The target is PTS glucose transporter subunit IIA from Clostridium.

Target sequence: MFNFLKKKKEEPKVIENKDTLIYSVANGTFIGMENVEDEMFSQKILGDGYAVMPEDRDVYSPVRGTVKSIFPTKHALCIVSDQGDEIILHMGIDTVSLNGVPFNILVSEGQTIEASTKVAEIDLNYLKENNINSSLIVVFSNVDSISEIIYSKTGSLKATEIVGQVVHNYAHEEIIVDK

Starting binder sequence: QDDSEEEKRELKELMKELWREYEELKYDFKPGPDDPDNRELFREFKEDFIEAFRELREELLELARR

This is the structural model for those sequences.
């Protein structure tokens, strides 16, 4: 009897051949994921992405989407993009142990966000005084749906500008027809 | 195909749980700059988690290629 109850499947959302635009989360310097000074990130164990070494306190959303969750220690956010990407925005390296002290979260779970949405402020002086790497790390953890990530801008970044895009597997295979 | 999608979902949930445990354990090991024994223990711990994550990630990618 129970084996006969079908699990409800969420049908795949038909997404027109639209890649996810990636925006800079801060004013600062682009760091390729492979150059982040933490092996969990640099080996892309959690997924591919990029980082920014911030020059000021303001942290913005990396994508258009929705805040899924905020870590209790406030060093990281989980975001779902409009295209269904699962993003971790991790502020600094080894910052979970700071118990939220240098982080001021400005958004709530369930909030819709876009490139111009300021999601957090960080106390860079606190991080510097404690010899903590302040890199803002953007991880796309939906590894099974990503074909590649392409960056159109590196080097010096301005917050909220486009820096690249996520190209999806299903955009390659399921769609399309164009003219 | 339904079985493959369910397996991928379960594996993603396992990876999320493992990462959550890793972050909690990192919090408990609070690295001290002048404590070499704690630093070495933390490094060994991190290596074990990285290997576990790599194995799960490779399994997820293998499922996605089917």
């Amino acid at each position: 009897m129970f084996n006969f109850l079908k699990k409800k499947k969420e049908e795949p959302k038909v997404i027109e051949n639209k890649d996810t635009l990636i925006y800079s989360v801060a004013n600062g310097t682009f760091i390729g994921m492979e150059n982040v000074e933490d092996e969990m990130f640099s080996q892309k164990i959690l997924g591919d992405g990029y980082a920014v070494m911030p020059e000021d306190r303001d942290v913005y959303s990396p994508v258009r989407g929705t805040v899924k969750s905020i870590f209790p220690t406030k060093h990281a956010l989980c975001i779902v993009s409009d295209q269904g990407d699962e993003i971790i925005l991790h502020m600094g390296i080894d910052t979970v142990s700071l118990n939220g002290v240098p982080f001021n979260i400005l958004v709530s779970e369930g909030q819709t966000i876009e490139a111009s949405t300021k999601v957090a402020e960080i106390d860079l002086n606190y991080l510097k005084e404690n010899n903590i790497n302040s890199s803002l790390i953007v991880v796309f953890s939906n590894v099974d749906s990503i074909s590649e990530i392409i960056y159109s801008k590196t080097g010096s970044l301005k917050a909220t500008e486009i820096v690249g895009q996520v190209v999806h597997n299903y955009a390659h295979e399921e769609i399309i027809v164009d003219k | 195909q339904d079985d493959s999608e369910e397996e991928k979902r379960e594996l993603k949930e396992l990876m999320k749980e493992l990462w959550r445990e890793y972050e909690e354990l990192k919090y408990d090991f609070k690295p001290g700059p002048d404590d070499p024994d704690n630093r070495e223990l933390f490094r060994e711990f991190k290596e074990d988690f990285i290997e576990a994550f790599r194995e799960l990630r490779e399994e997820l990618l293998e499922l996605a290629r089917r």

All structures and binding changes here are computed predictions, and none has been confirmed by measurement.

## Mutant 1: positions 20 and 53

How does predicted affinity change when the starting binder takes R20→M and F53→L? It rises sharply. The starting design has no reliable placement on the target, but now M20, in the binder's first helix, rests on target F71, while L53, in the second, lies against target M40 and I45. Both side chains plausibly suit these nonpolar partners, though their contributions cannot be separated. This becomes the best design so far.

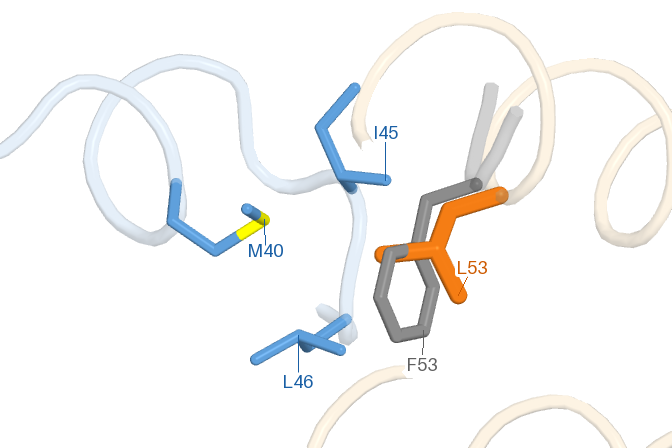
F53→L near target M40, I45 and L46, with the old side chain in gray, the new one in orange and target residues in blue. Here and below, any dashes link polar atoms that lie close in one sampled model; the description keeps to bonds found in a majority of the models.

## Mutant 2: positions 61 and 64

Do L61→N and A64→H leave binding intact? No, they are predicted to impair it severely. Near the end of the second helix, L61 touches target V143 and A64 touches target D144, whereas the mutant has no dependable binding position. Polar asparagine may be a poor partner for valine, or histidine may be too bulky. Neither substitution is kept.

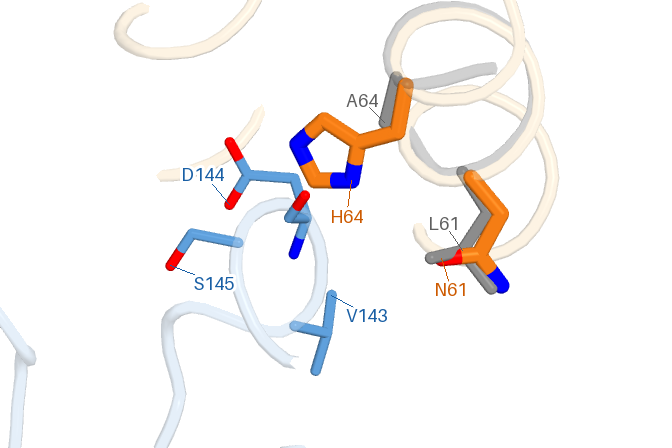
L61→N and A64→H laid onto the earlier design's pose, near target V143, D144 and S145.

## Mutant 3: positions 23 and 57

In what direction, if any, would E23→Y and R57→M move binding? Steeply downward, according to the prediction. E23, in the first helix, hydrogen-bonds to target H75 and H90, and R57, in the second, leans on target I45. The mutant's placement is uncertain. A large tyrosine ring may be unable to replace the carboxylate at the histidines, although R57→M could also contribute. Both are dropped.

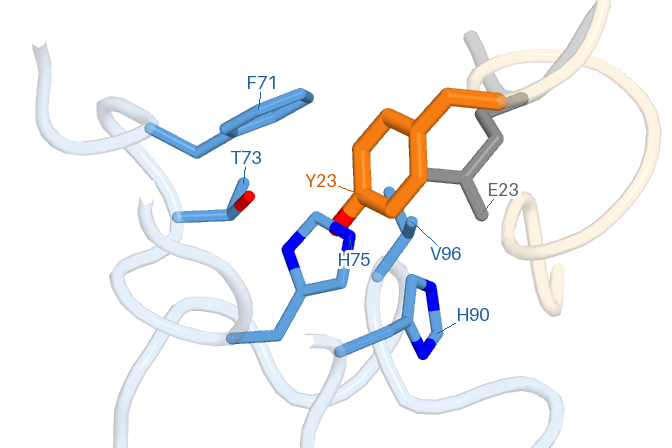
E23→Y laid onto the earlier design's pose, near target F71, H75 and H90.

## Mutant 4: positions 16 and 23

Could K16→N and E23→A give the binder a tighter hold? No, the modelled hold is far looser, and no convincing complex emerges. K16→N removes a positive charge from beside target K68, which might be expected to help. However, alanine at 23 cannot hydrogen-bond to the target's histidines, and that loss may outweigh any relief. The pair is set aside.

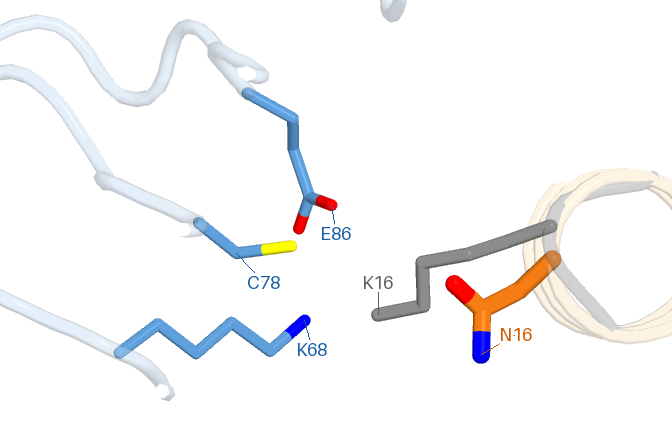
K16→N laid onto the earlier design's pose, near target K68, C78 and E86.

## Mutant 5: positions 57 and 60

Are R57→E and L60→Q likely to strengthen binding? No, they are expected to weaken it greatly. In the second helix, R57 lies against target I45 and L60 against target V143 and D144. The mutant cannot be placed with confidence. Reversing one charge and making a nonpolar contact polar could each disturb this face of the helix. Neither is retained.

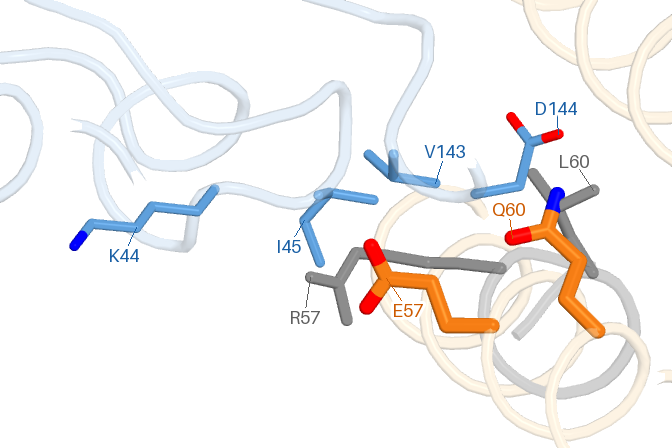
R57→E and L60→Q laid onto the earlier design's pose, near target I45, V143 and D144.

## Mutant 6: position 23

What does E23→Q do to predicted affinity? It lowers it. The hydrogen bonds from E23 to target H75 and H90 disappear, and Q23 only grazes target V96. Glutamine is nearly the same size as glutamate but neutral, so this lone substitution suggests that the histidines prefer a carboxylate. E23 stays.

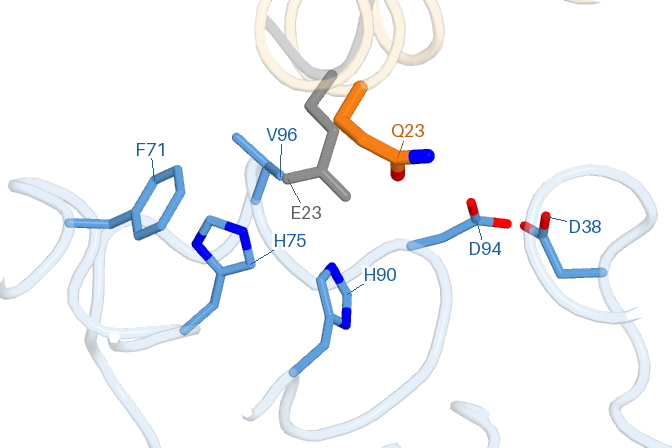
E23→Q among target H75, H90 and V96.

## Mutant 7: positions 2 and 19

Do D2→T and W19→F leave binding intact? Yes, and they improve it in the prediction. Position 2, in a loop, has no lasting target contact either way. In the first helix, W19 sits among target M40, F41, L46, I88 and H90. F19 keeps all but I88, and binder E23 now also presses against target H75. The smaller ring may fit more comfortably, though D2→T cannot be ruled out as a contributor. Both are carried forward.

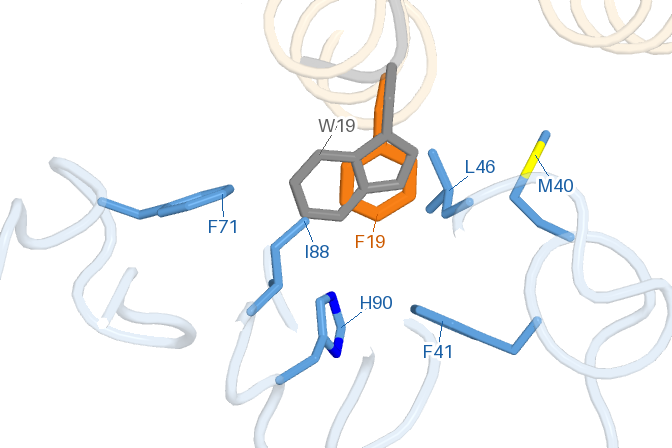
W19→F among target M40, F41, L46, I88 and H90.

## Mutant 8: position 15

Which way, if at all, would M15→I move binding? Downward, in the model. M15, in the first helix, brushes target I45 and L46, while I15 brushes only L46. Binder F19 gains contact with target F71, but binder I50 loses target I45. A shorter, branched side chain may reach this target loop less well. The substitution is discarded.

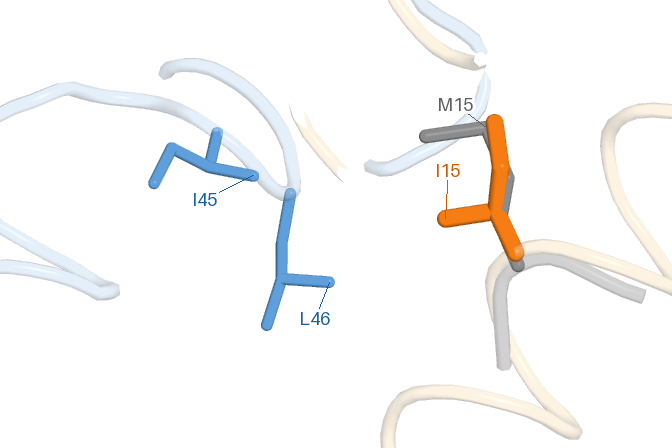
M15→I beside target I45 and L46.

## Mutant 9: positions 22 and 46

Could Y22→I and K46→R tighten the binder's hold? No, they are predicted to loosen it greatly. Y22, in the first helix, covers target M40, and binder K46, in the second, touches target E39 and forms a salt bridge with it. The mutant finds no trustworthy position. Arginine preserves the charge, so suspicion leans toward the lost aromatic ring, but neither substitution is tested alone. Both are left behind.

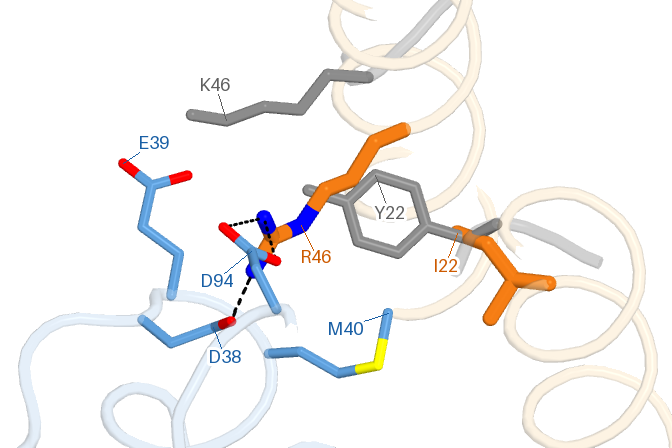
Y22→I and K46→R near target D38, E39 and M40.

## Mutant 10: position 19

Is F19→D likely to strengthen binding? No, the prediction is much weaker binding, with no well-defined complex. F19 nestles among target M40, F41, L46 and H90. Aspartate probably leaves this largely nonpolar pocket unfilled while putting a charge where water cannot easily stabilize it. F19 stays.

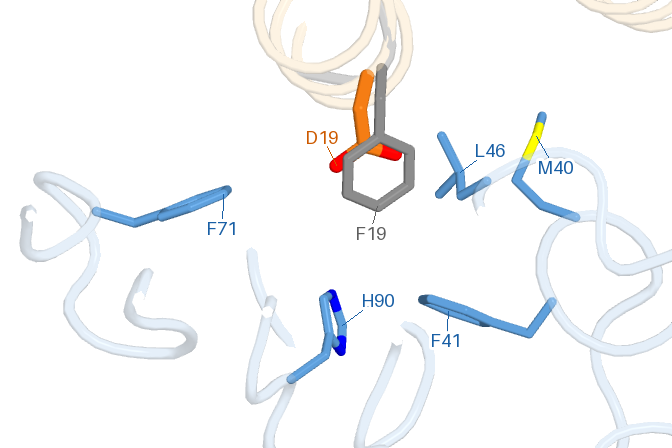
F19→D laid onto the earlier design's pose, among target M40, F41, L46 and H90.

## Mutant 11: positions 15 and 27

What change in predicted affinity follows from M15→R and Y27→R, both in the first helix? It rises. Where M15 only skims target I45 and L46, R15 hydrogen-bonds to their backbone, probably helped by its length and its hydrogen-bond donors. Y27 touches target S97 and hydrogen-bonds to N99, whereas R27 lies along target T73 and V96.

Binder F19 also picks up target F71 and I88, and binder K26 trades its salt bridge with target D38 for contact with V96. The credit cannot be divided between the arginines, and both join the best design so far.

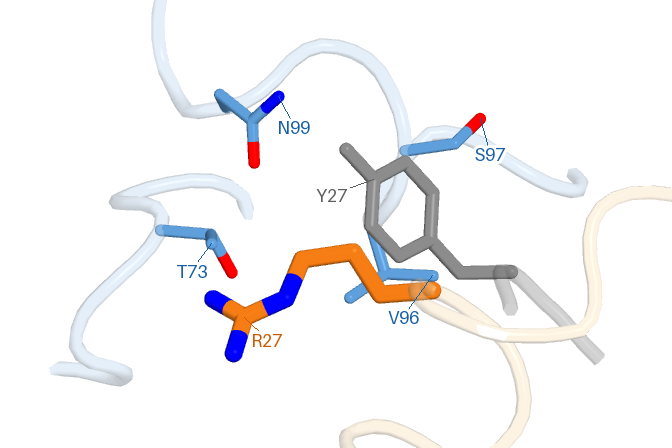
Y27→R near target T73, V96, S97 and N99.

## Mutant 12: position 43

Does R43→E leave binding intact? Yes, predicted binding is essentially untouched. Binder R43, in the second helix, makes no consistent target contact, and E43 brings a like charge near target E39. That repulsion may be mild, or offset as other contacts shift: binder K26 regains its salt bridge with target D38, while binder F19 loses target I88. R43 is retained.

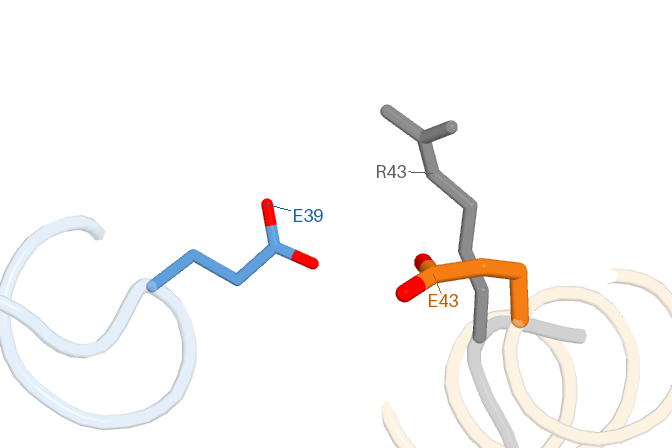
R43→E near target E39.

## Mutant 13: positions 23 and 60

In what direction, if any, would E23→Y and L60→R move binding? Far downward in the prediction, which leaves the binder's position unresolved. Tyrosine again removes the carboxylate that bonds to target H75 and H90, and arginine puts a long, charged side chain where L60 meets target V143 and D144. Any attraction to D144 seems insufficient to compensate. Neither is adopted.

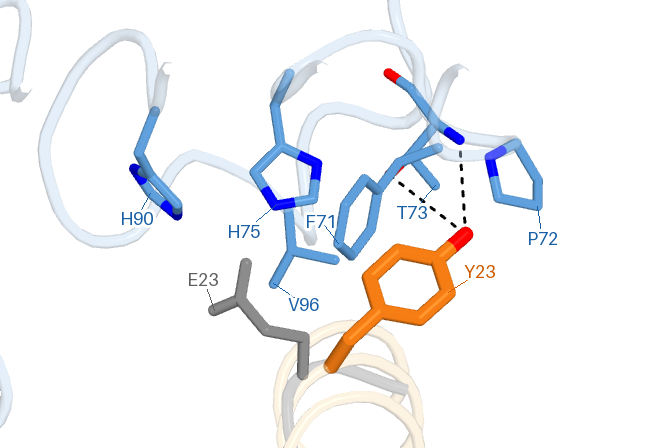
E23→Y near target F71, H75, H90 and V96.

## Mutant 14: positions 23 and 49

Could E23→D and F49→R give a tighter hold? No, the computed hold is much looser. D23 keeps the hydrogen bonds to target H75 and H90 and the contact with V96, but no longer presses against H75. F49, in the second helix, lightly touches target M40, while R49 has no steady partner. Binder K46 also loses a salt bridge with target D38.

These modest changes do not readily explain so large a drop. Aspartate may be too short, or F49 may support the binder's own fold. Both substitutions are dropped.

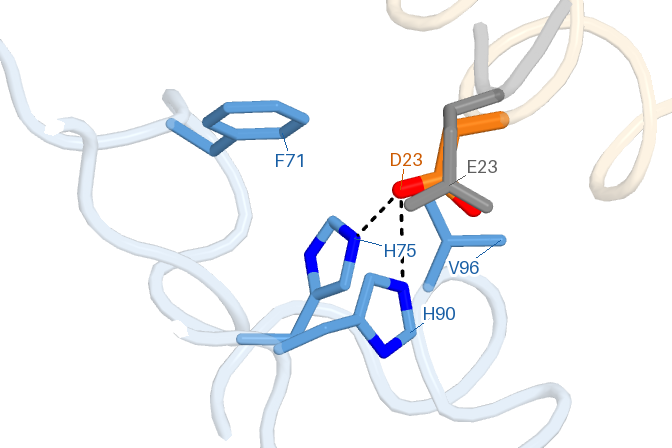
E23→D near target H75, H90 and V96.

## Mutant 15: positions 13 and 19

Are E13→N and F19→M likely to strengthen binding? No, predicted binding weakens greatly. In the first helix, E13 just reaches target K68, and N13 does not. M19 retains target M40, L46 and I88 but loses the rings of F41, F71 and H90. The binder shifts, and its K12 loses a salt bridge with target D144. As with F19→D, the missing aromatic ring is a plausible cause, though here it is not isolated. Neither substitution is kept.

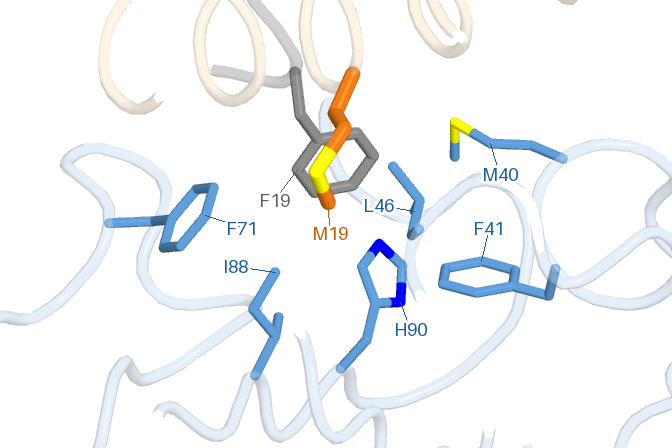
F19→M among target M40, F41, L46, F71, I88 and H90.

## Mutant 16: positions 16 and 54

How does predicted affinity respond to K16→L and R54→K? It holds steady. L16 replaces the like-charge encounter with target K68 by nonpolar contact with target C78 and I88. In the second helix, R54 hydrogen-bonds to target Q43, whereas K54 rests on target I45, which binder R57 stops touching. A gain and a loss may cancel, or both may be small. The best design so far is unchanged.

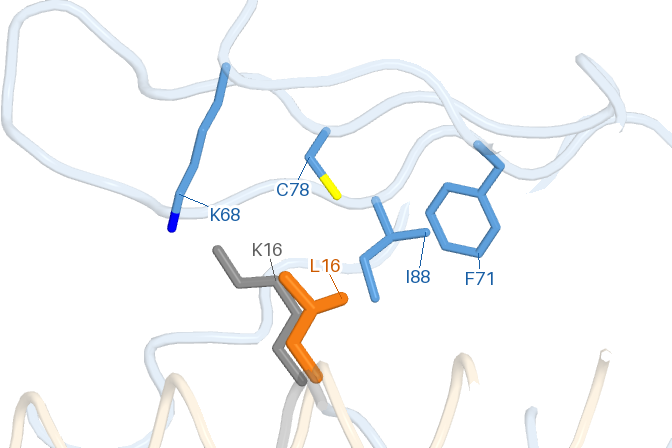
K16→L near target K68, C78 and I88.

## Mutant 17: position 13

Does E13→A leave binding intact? Yes, it is predicted to stay about the same. The faint contact with target K68 goes, while binder K16 gains a hydrogen bond to target S69 and contact with C78. Position 13 seems to contribute little, which points further toward F19→M as the cause of the drop in mutant 15. E13 remains.

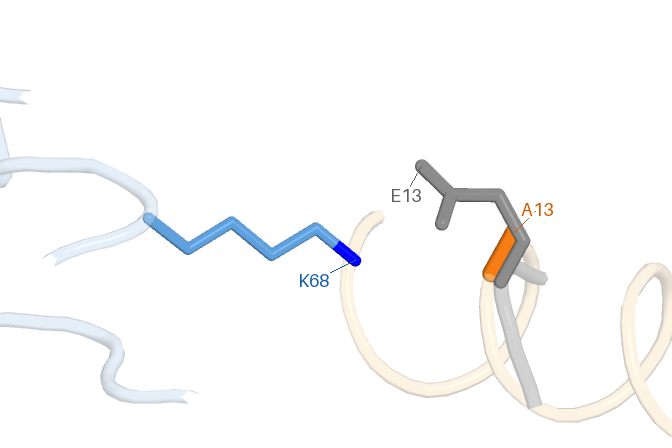
E13→A near target K68.

## Mutant 18: position 31

Which way, if at all, would P31→N move binding? Upward, by prediction. P31, at the end of the first helix, has no stable target contact, and N31 lightly meets target S97 and N99. Binder K30 now lies against target D94 and S97, and binder K26 regains its salt bridge with target D38, although binder R57 leaves target I45. Removing the rigid proline may let this end of the helix settle against the target. The substitution is kept.

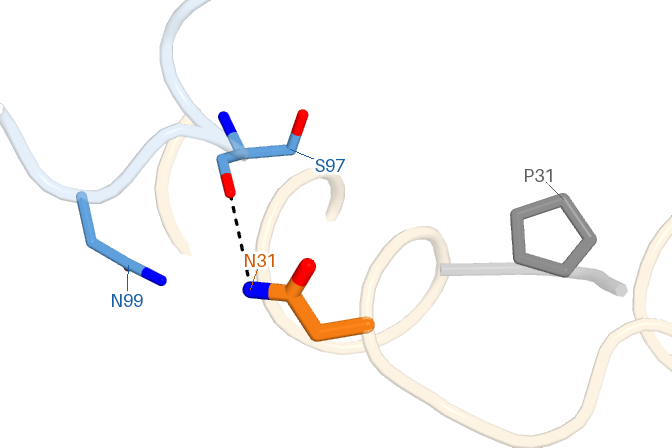
P31→N near target S97 and N99, with the old binder laid onto the new pose.

## What this target wants

The best design overall is mutant 18, which carries D2→T, M15→R, W19→F, R20→M, Y27→R, P31→N and F53→L. It has a confidently modelled interface and is predicted to bind far better than the start.

Final binder sequence: QTDSEEEKRELKELRKELFMEYEELKRDFKNGPDDPDNRELFREFKEDFIEALRELREELLELARR

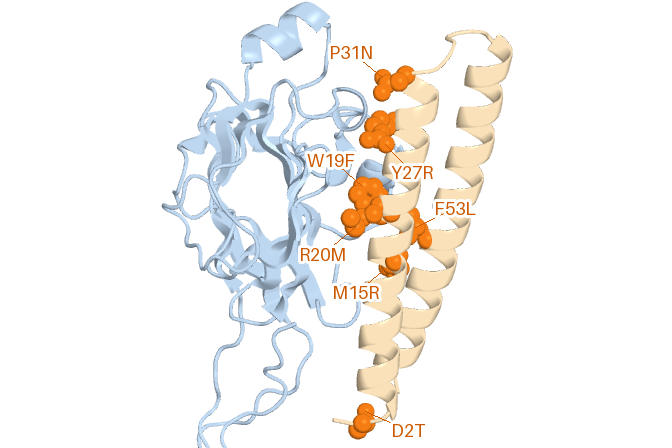
The whole final complex, with the target in pale blue, the binder in pale orange and side chains that differ from the start as orange spheres.

The predictions favor an interface built around binder positions 19 and 23, where single substitutions give the clearest evidence. Position 19 suits an aromatic ring, with phenylalanine in the best design, among target M40, F41, L46, F71, I88 and H90. Position 23 suits glutamate, whose carboxylate reaches target H75 and H90.

Around these, the favored design supplies nonpolar contact: M20 on target F71, Y22 on target M40, I50 and L53 on target M40 and I45, and L60, L61 and A64 along target V143 and D144. Most of the evidence here comes from paired substitutions or contacts alone, so individual preferences are less certain.

At the edges, the predictions favor long, positively charged side chains. Binder R15 bonds to the backbone of target I45 and L46, and R27 lies along target T73, V96 and S97. Binder K12 pairs with target E86 and D144, while binder K26, K30 and K46 meet the acidic patch of target D38, E39 and D94. Asparagine is preferred to proline at binder position 31, and positions 13 and 43 tolerate the single substitutions tried.

The predictions argue against aspartate at 19, loss of the carboxylate at 23 and isoleucine at 15. More tentatively, they discourage removing the rings at 19, 22 or 49, shortening E23, or making the leucines at 60 and 61 polar.